Student: The target is dTDP-4-dehydrorhamnose 3,5-epimerase: MKLIKTELDDCYIIEPDKFGDERGYFSPFFIEKQLKDNNINFGAVVQCNRSLSSKGIVRGLHFQKNPKCQAKIVECLNGSVLDVVLDLREGSNTFGKWTSVLLTPENGRQLFVPRGFAHGFVSLEDNTLFQYLVDNDYSKEDEEGILWNDPDLNIDWKLEEYGIDNPILSDKDQNNKMFKDCPIFFKKGEI

The starting design is an 89-residue minibinder: SISPKKLEDKIVERLEKILSDENARGSQYIEAMATIPVHMRIYKDNPEVMKMLEKYKDFVEENRKDIENMDKLSEEEINKIIEKLKKLK

Predicted complex (target, then binder):
Amino acid sequence: MKLIKTELDDCYIIEPDKFGDERGYFSPFFIEKQLKDNNINFGAVVQCNRSLSSKGIVRGLHFQKNPKCQAKIVECLNGSVLDVVLDLREGSNTFGKWTSVLLTPENGRQLFVPRGFAHGFVSLEDNTLFQYLVDNDYSKEDEEGILWNDPDLNIDWKLEEYGIDNPILSDKDQNNKMFKDCPIFFKKGEI
Amino acid sequence: SISPKKLEDKIVERLEKILSDENARGSQYIEAMATIPVHMRIYKDNPEVMKMLEKYKDFVEENRKDIENMDKLSEEEINKIIEKLKKLK
């Protein structure tokens, strides 16, 4: 297992080991002991989710508030996504900063999304199969969102580069709060 | 729709930025090049874009070992890779 630092504190790209030849490959894609030994603060796997999306679908930015905040390990099993994360932890050196990572079956990359981050992605191709692990229960009452195209965050979704003229979002995701209007949801060291 | 030239400029700029970053690792460079297969699937019906993308696909394959071991390369060796990249444009 290889870890690559992102620009955001405590947020890592994970490259699982992949063993193969021309017949195919074998890859242990989640090894709890390796995560713990490398100080990746992911709790126990509580739930695993999958979504299927067409090209140009945007989902996010999403998170759950305390007491049901979640860490995530996310990956793309078919197609491709540009994955986006935003640090919401007051006191972090990267508070209010975002980064993006290309996730594909071919690069085999996962993203570790710490507790206190908002998460989203854009589906770059049809039949994009996205999978993620979470370390806390789903809680509808604790669901929150931040506007995907917030003018101050100015997230670069690379839509023109990937030929997406008209991104498609749910009504809820299109109408989330702007970052400037959000309270402080998290303090680093308390989650 | 993005023009072949504009897409090429983005590919080259991304790669040059990583190669100029003294803290960059070979995996970050390979990640930037991983966009090429995605672009090829998206633009499969555009011959001009596909012809341009094939140049960079071939560049990656030709230089894969050096790129994967970029942290072990001298500044001069890295500059040779940058010069090869500039000649493709």

How does it sit?

Tutor: All structures and outcomes here are computed, and would need experiments to confirm them. On binder helix 1, K6 and R14 form salt bridges with target E160 and E161. On helix 2, V38, H39 and I42 gather around target Y162, E31 pairs with target R109, and R41 with target E106 and E125. This design is our first reference, the one to beat.

Student: Is the first trial, K10Q with T35E, a gain, a loss or neutral for binding?

Tutor: A predicted loss. Binder position 10 loses most of its contact with target E161. Position 35 leaves target L102 and puts a negative charge near that same glutamate, so repulsion may contribute.

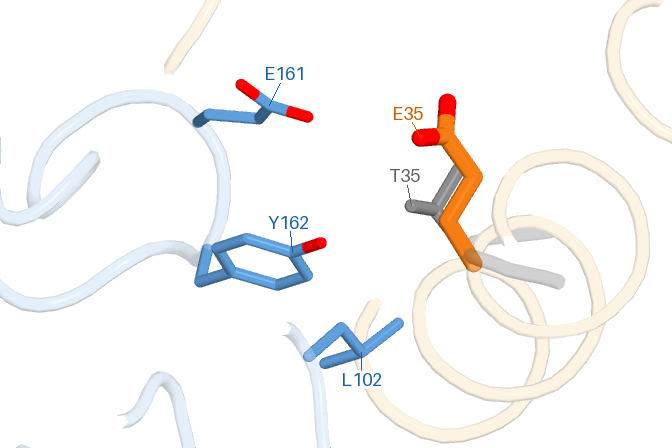
T35E near target L102, E161 and Y162, with the old side chain gray, the new orange and target residues blue. These views use one predicted model apiece and draw its polar contacts as dashes; the description keeps to bonds found in a majority of the models.

Student: Could K10Y, A24E and E31D cost the binder some grip?

Tutor: No, the modelled grip tightens, and this becomes the reference. Binder Y10 adds a hydrogen bond to target E160. In the binder's loop, E24 gains a salt bridge to target R109, while the shorter D31 keeps its own. No mutation can be credited alone.

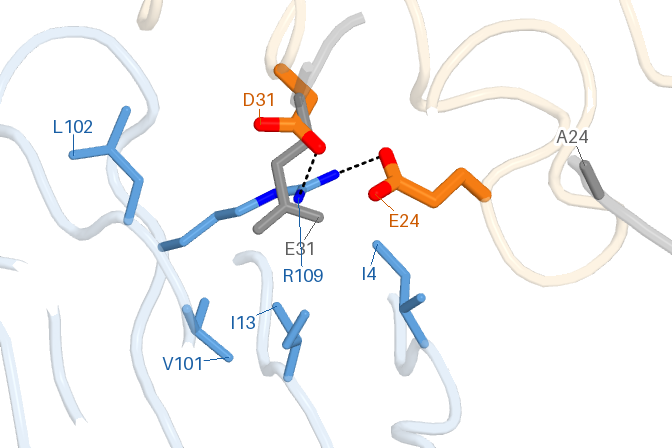
E31D and A24E with target I4, L102 and R109.

Student: Is R14Q with V38W and R41K an improvement?

Tutor: No, it's a large predicted step backward. Binder R14 and R41 form salt bridges in the reference, and V38 rests against target S80 and Y162. Tryptophan may be too bulky there, but the variant cannot be placed reliably, so its contacts are unknown.

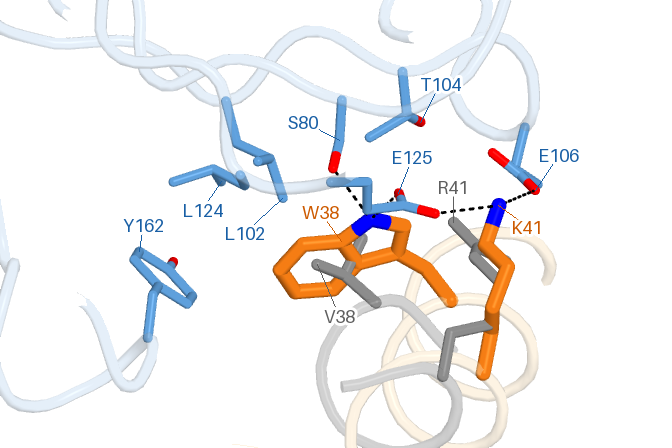
V38W and R41K with target S80, E106, E125 and Y162.

Student: Do Y10K, N23Q and I30K improve affinity?

Tutor: No, predicted affinity drops. Binder position 10 loses its hydrogen bond, while positions 23 and 30 let go of target K5 and N107. Binder E24's salt bridge also disappears, and any of these losses could matter.

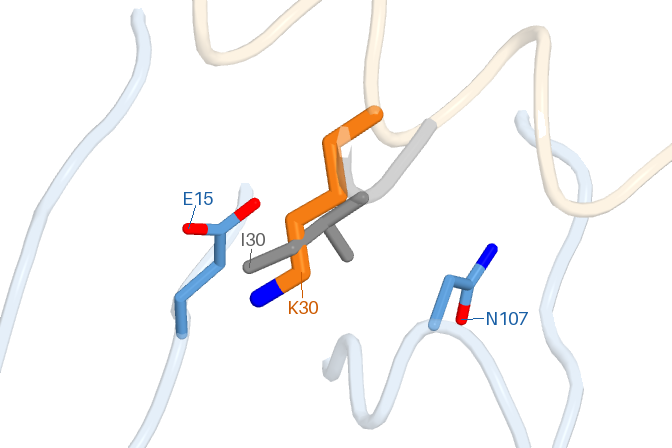
I30K near target E15 and N107.

Student: How would you label Y10K with P37K and R64K?

Tutor: A computed gain, and the new reference. The contacts don't readily explain it: binder K10 gives up the hydrogen bond to target E160, and positions 37 and 64 have no lasting target contact before or after. Removing proline may steady helix 2, since proline lacks the backbone hydrogen that helices use.

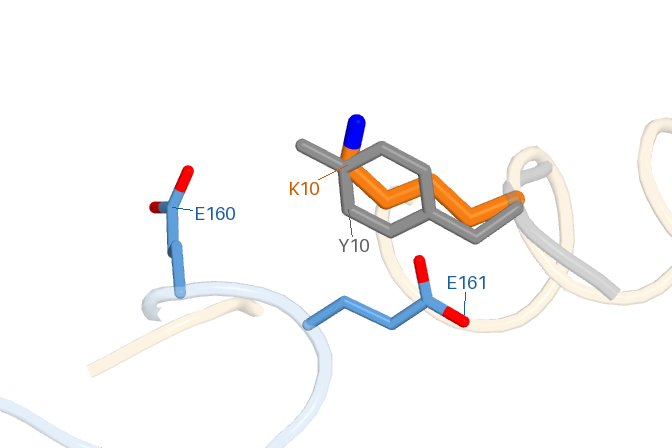
Y10K beside target E160 and E161.

Student: Could K6E, E24M and E54Q loosen the grip?

Tutor: Yes, it is predicted to loosen. Binder position 6 trades its salt bridge with target E160 for likely repulsion. Binder M24 touches target R109 but cannot pair with its charge. Position 54, on helix 3, stays out of the interface.

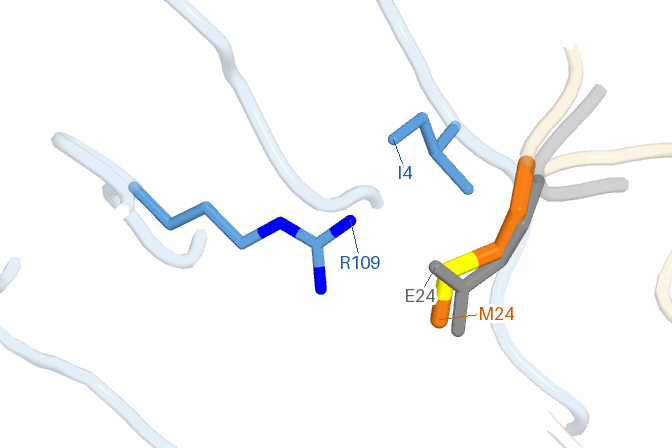
E24M near target I4 and R109.

Student: Do N23S, T35Y and V38L improve on the reference?

Tutor: No, predicted binding is on par, so the reference stays. Binder Y35 hydrogen-bonds to target E161, and L38 extends its packing to target L102 and E125, while position 23 remains peripheral. Binder R14 loses its bridge to target E161, perhaps cancelling the gains.

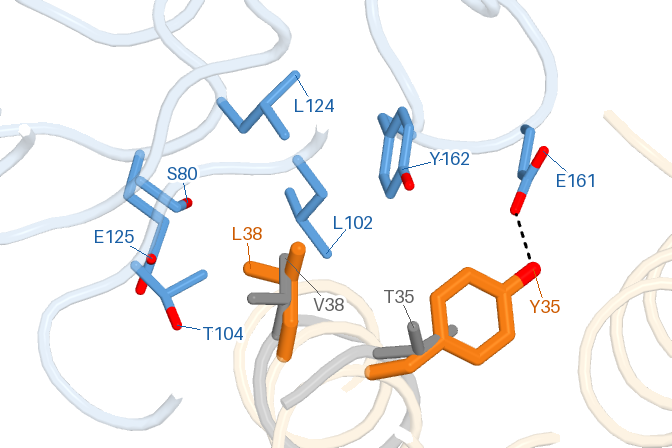
V38L and T35Y with target S80, L102, E161 and Y162.

Student: Tell me whether K37P with R41K improves affinity.

Tutor: No, computed affinity drops sharply. Binder K41 keeps the bridges to target E106 and E125, and position 37 still makes no stable contact. Elsewhere, the binder's loop loses bonds to target K2 and R109. Restoring proline may disturb helix 2, though this trial doesn't separate the mutations.

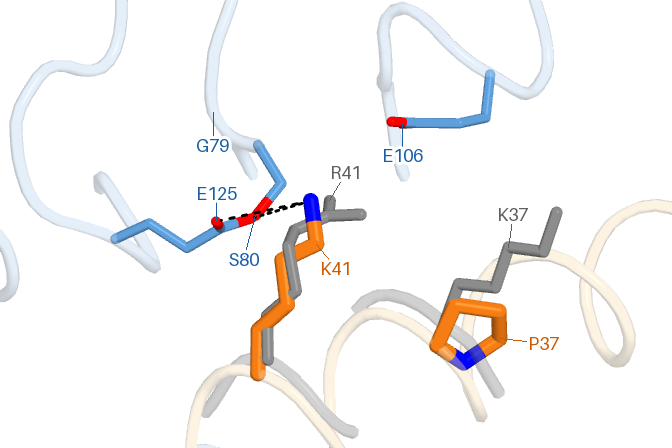
R41K and K37P near target G79, S80, E106 and E125.

Student: And K10Y with R41K: gain, loss or neutral?

Tutor: Neutral in the prediction, so neither is kept. Binder Y10 regains its hydrogen bond to target E160, and K41 again preserves the salt bridges. Lysine thus seems tolerable, which points toward proline as the previous trial's problem, unless tyrosine masks a cost here.

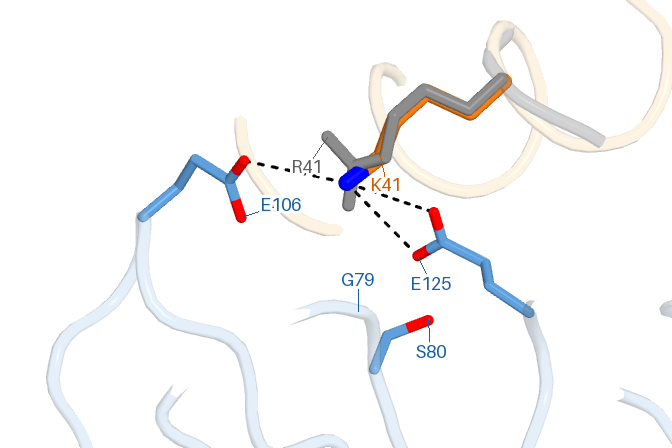
R41K beside target E106 and E125.

Student: Could E24D, G26D and Y43D cost some grip?

Tutor: Yes, the modelled grip loosens greatly. Binder D24 still pairs with target R109 but approaches the like charge of target E15. Binder D26 gains a bridge to target K2, though replacing glycine may strain the loop. At position 43, the short aspartate loses tyrosine's hydrogen bonds to the backbone of target E161 and G163.

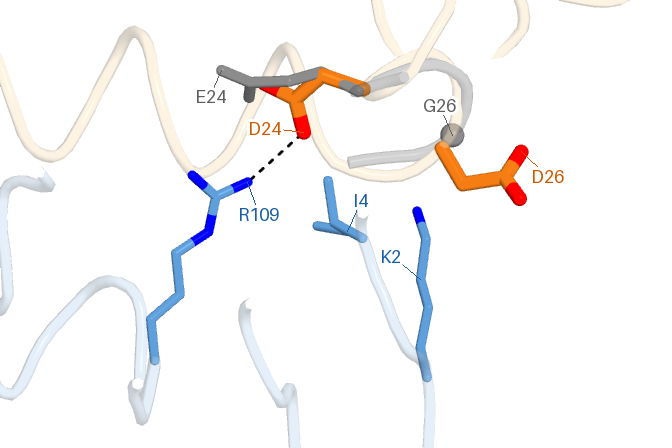
E24D and G26D near target K2, I4 and R109.

Student: Is E24A with I30F an improvement?

Tutor: Yes, a predicted improvement, and it becomes the reference. Binder position 24 exchanges its salt bridge for nonpolar contact with target I4. Binder F30 only grazes target E106 and N107, where isoleucine rested against the latter. The benefit may be indirect, as binder N23, S27 and D31 gain contacts with target K5, R109 and N107, respectively.

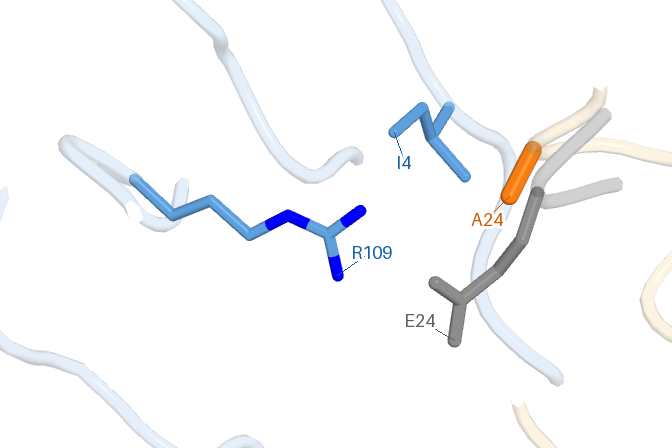
E24A beside target I4 and R109.

Student: Does affinity improve with I2K and Y43R?

Tutor: No, it is expected to drop. Binder position 2 comes away from target E160. Binder R43 bonds to the target backbone at E161 but no longer at G163, and binder H39 loses its hydrogen bond. Positive charge near this acidic patch apparently doesn't replace a close fit.

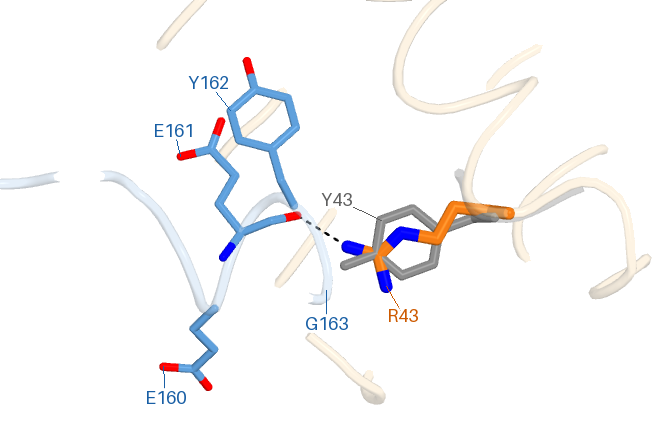
Y43R with target E160, E161, Y162 and G163.

Student: What label does K6Y with R14A get?

Tutor: Neutral for predicted binding, and the reference stands. Binder Y6 lies against target E160 in place of a salt bridge, and A14 loses the bridge to target E161. Removing arginine also ends a like-charge encounter with target K158, which may compensate.

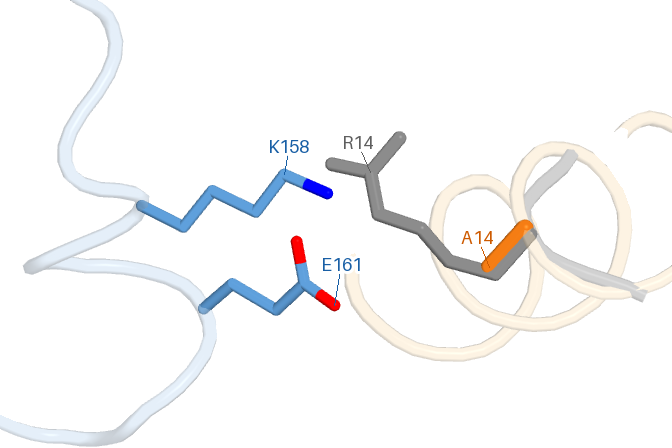
R14A near target K158 and E161.

Student: Could K17R, N23I and S27Q weaken the hold?

Tutor: Yes, the computed hold is far weaker. In the reference, binder K17 pairs with target E7, N23 touches target K5, and S27 hydrogen-bonds to target E15 and R109. The loop may need small serine, but with no dependable placement for the variant, that is a guess.

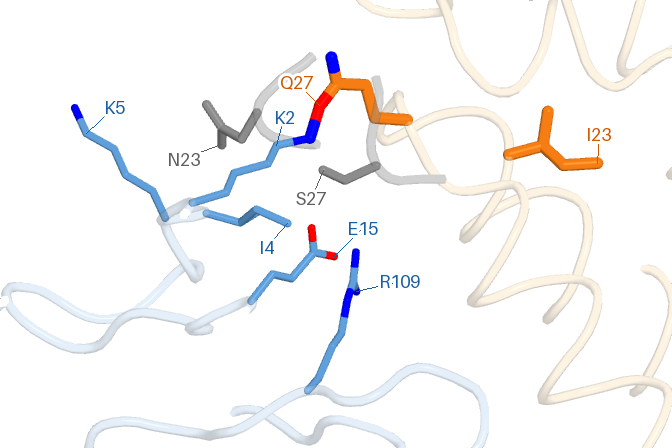
S27Q and N23I with target K5, E15 and R109.

Student: Do D31E, K37R and R41Y beat the reference?

Tutor: No, they are a predicted step backward. Binder E31 keeps aspartate's contacts. Binder Y41 loses the bridges to target E106 and E125, and binder R37 takes them over. That may shift helix 2, since V38 leaves target S80 and Y43 loses its bond to target G163.

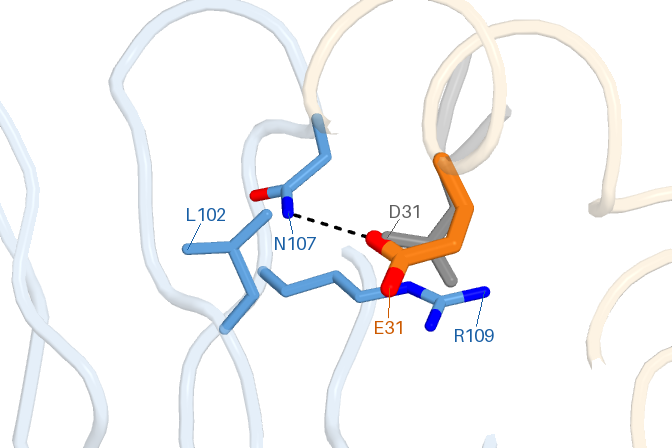
D31E near target L102, N107 and R109.

Student: Which design is best overall?

Tutor: The one from the E24A and I30F trial: SISPKKLEDKIVERLEKILSDENARGSQYFDAMATIKVHMRIYKDNPEVMKMLEKYKDFVEENKKDIENMDKLSEEEINKIIEKLKKLK

It differs from the start by I30F, E31D, P37K and R64K, and is predicted to bind far better, with a confidently modelled interface.

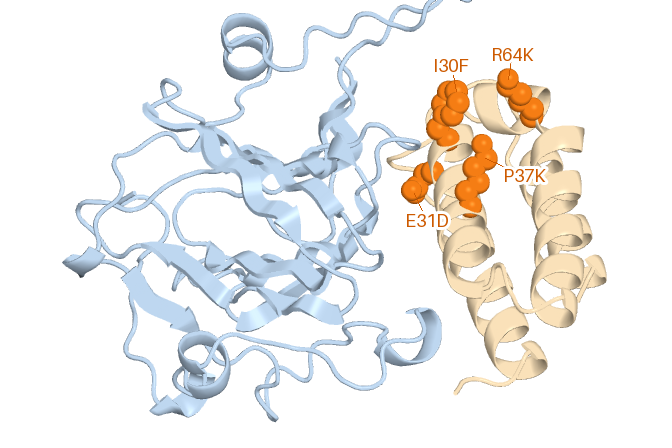
The final complex, with the target pale blue, the binder pale orange and side chains changed from the start as orange spheres.

Student: What does this target want from a binder?

Tutor: The predictions favor an interface carried by helix 2. That means an acid at 31 for target R109, a modest hydrophobic side chain at 38 joining H39 and I42 around target Y162, a positive charge at 41 for target E106 and E125, and tyrosine at 43 to reach the target backbone. The best design also keeps small loop residues at 24, 26 and 27, while helix 1 seems more tolerant at 6, 10 and 14.

They disfavor proline at 37, acids facing target E160 and E161, and possibly a very bulky residue at 38. Since the mutations come in groups, each of these preferences is an inference.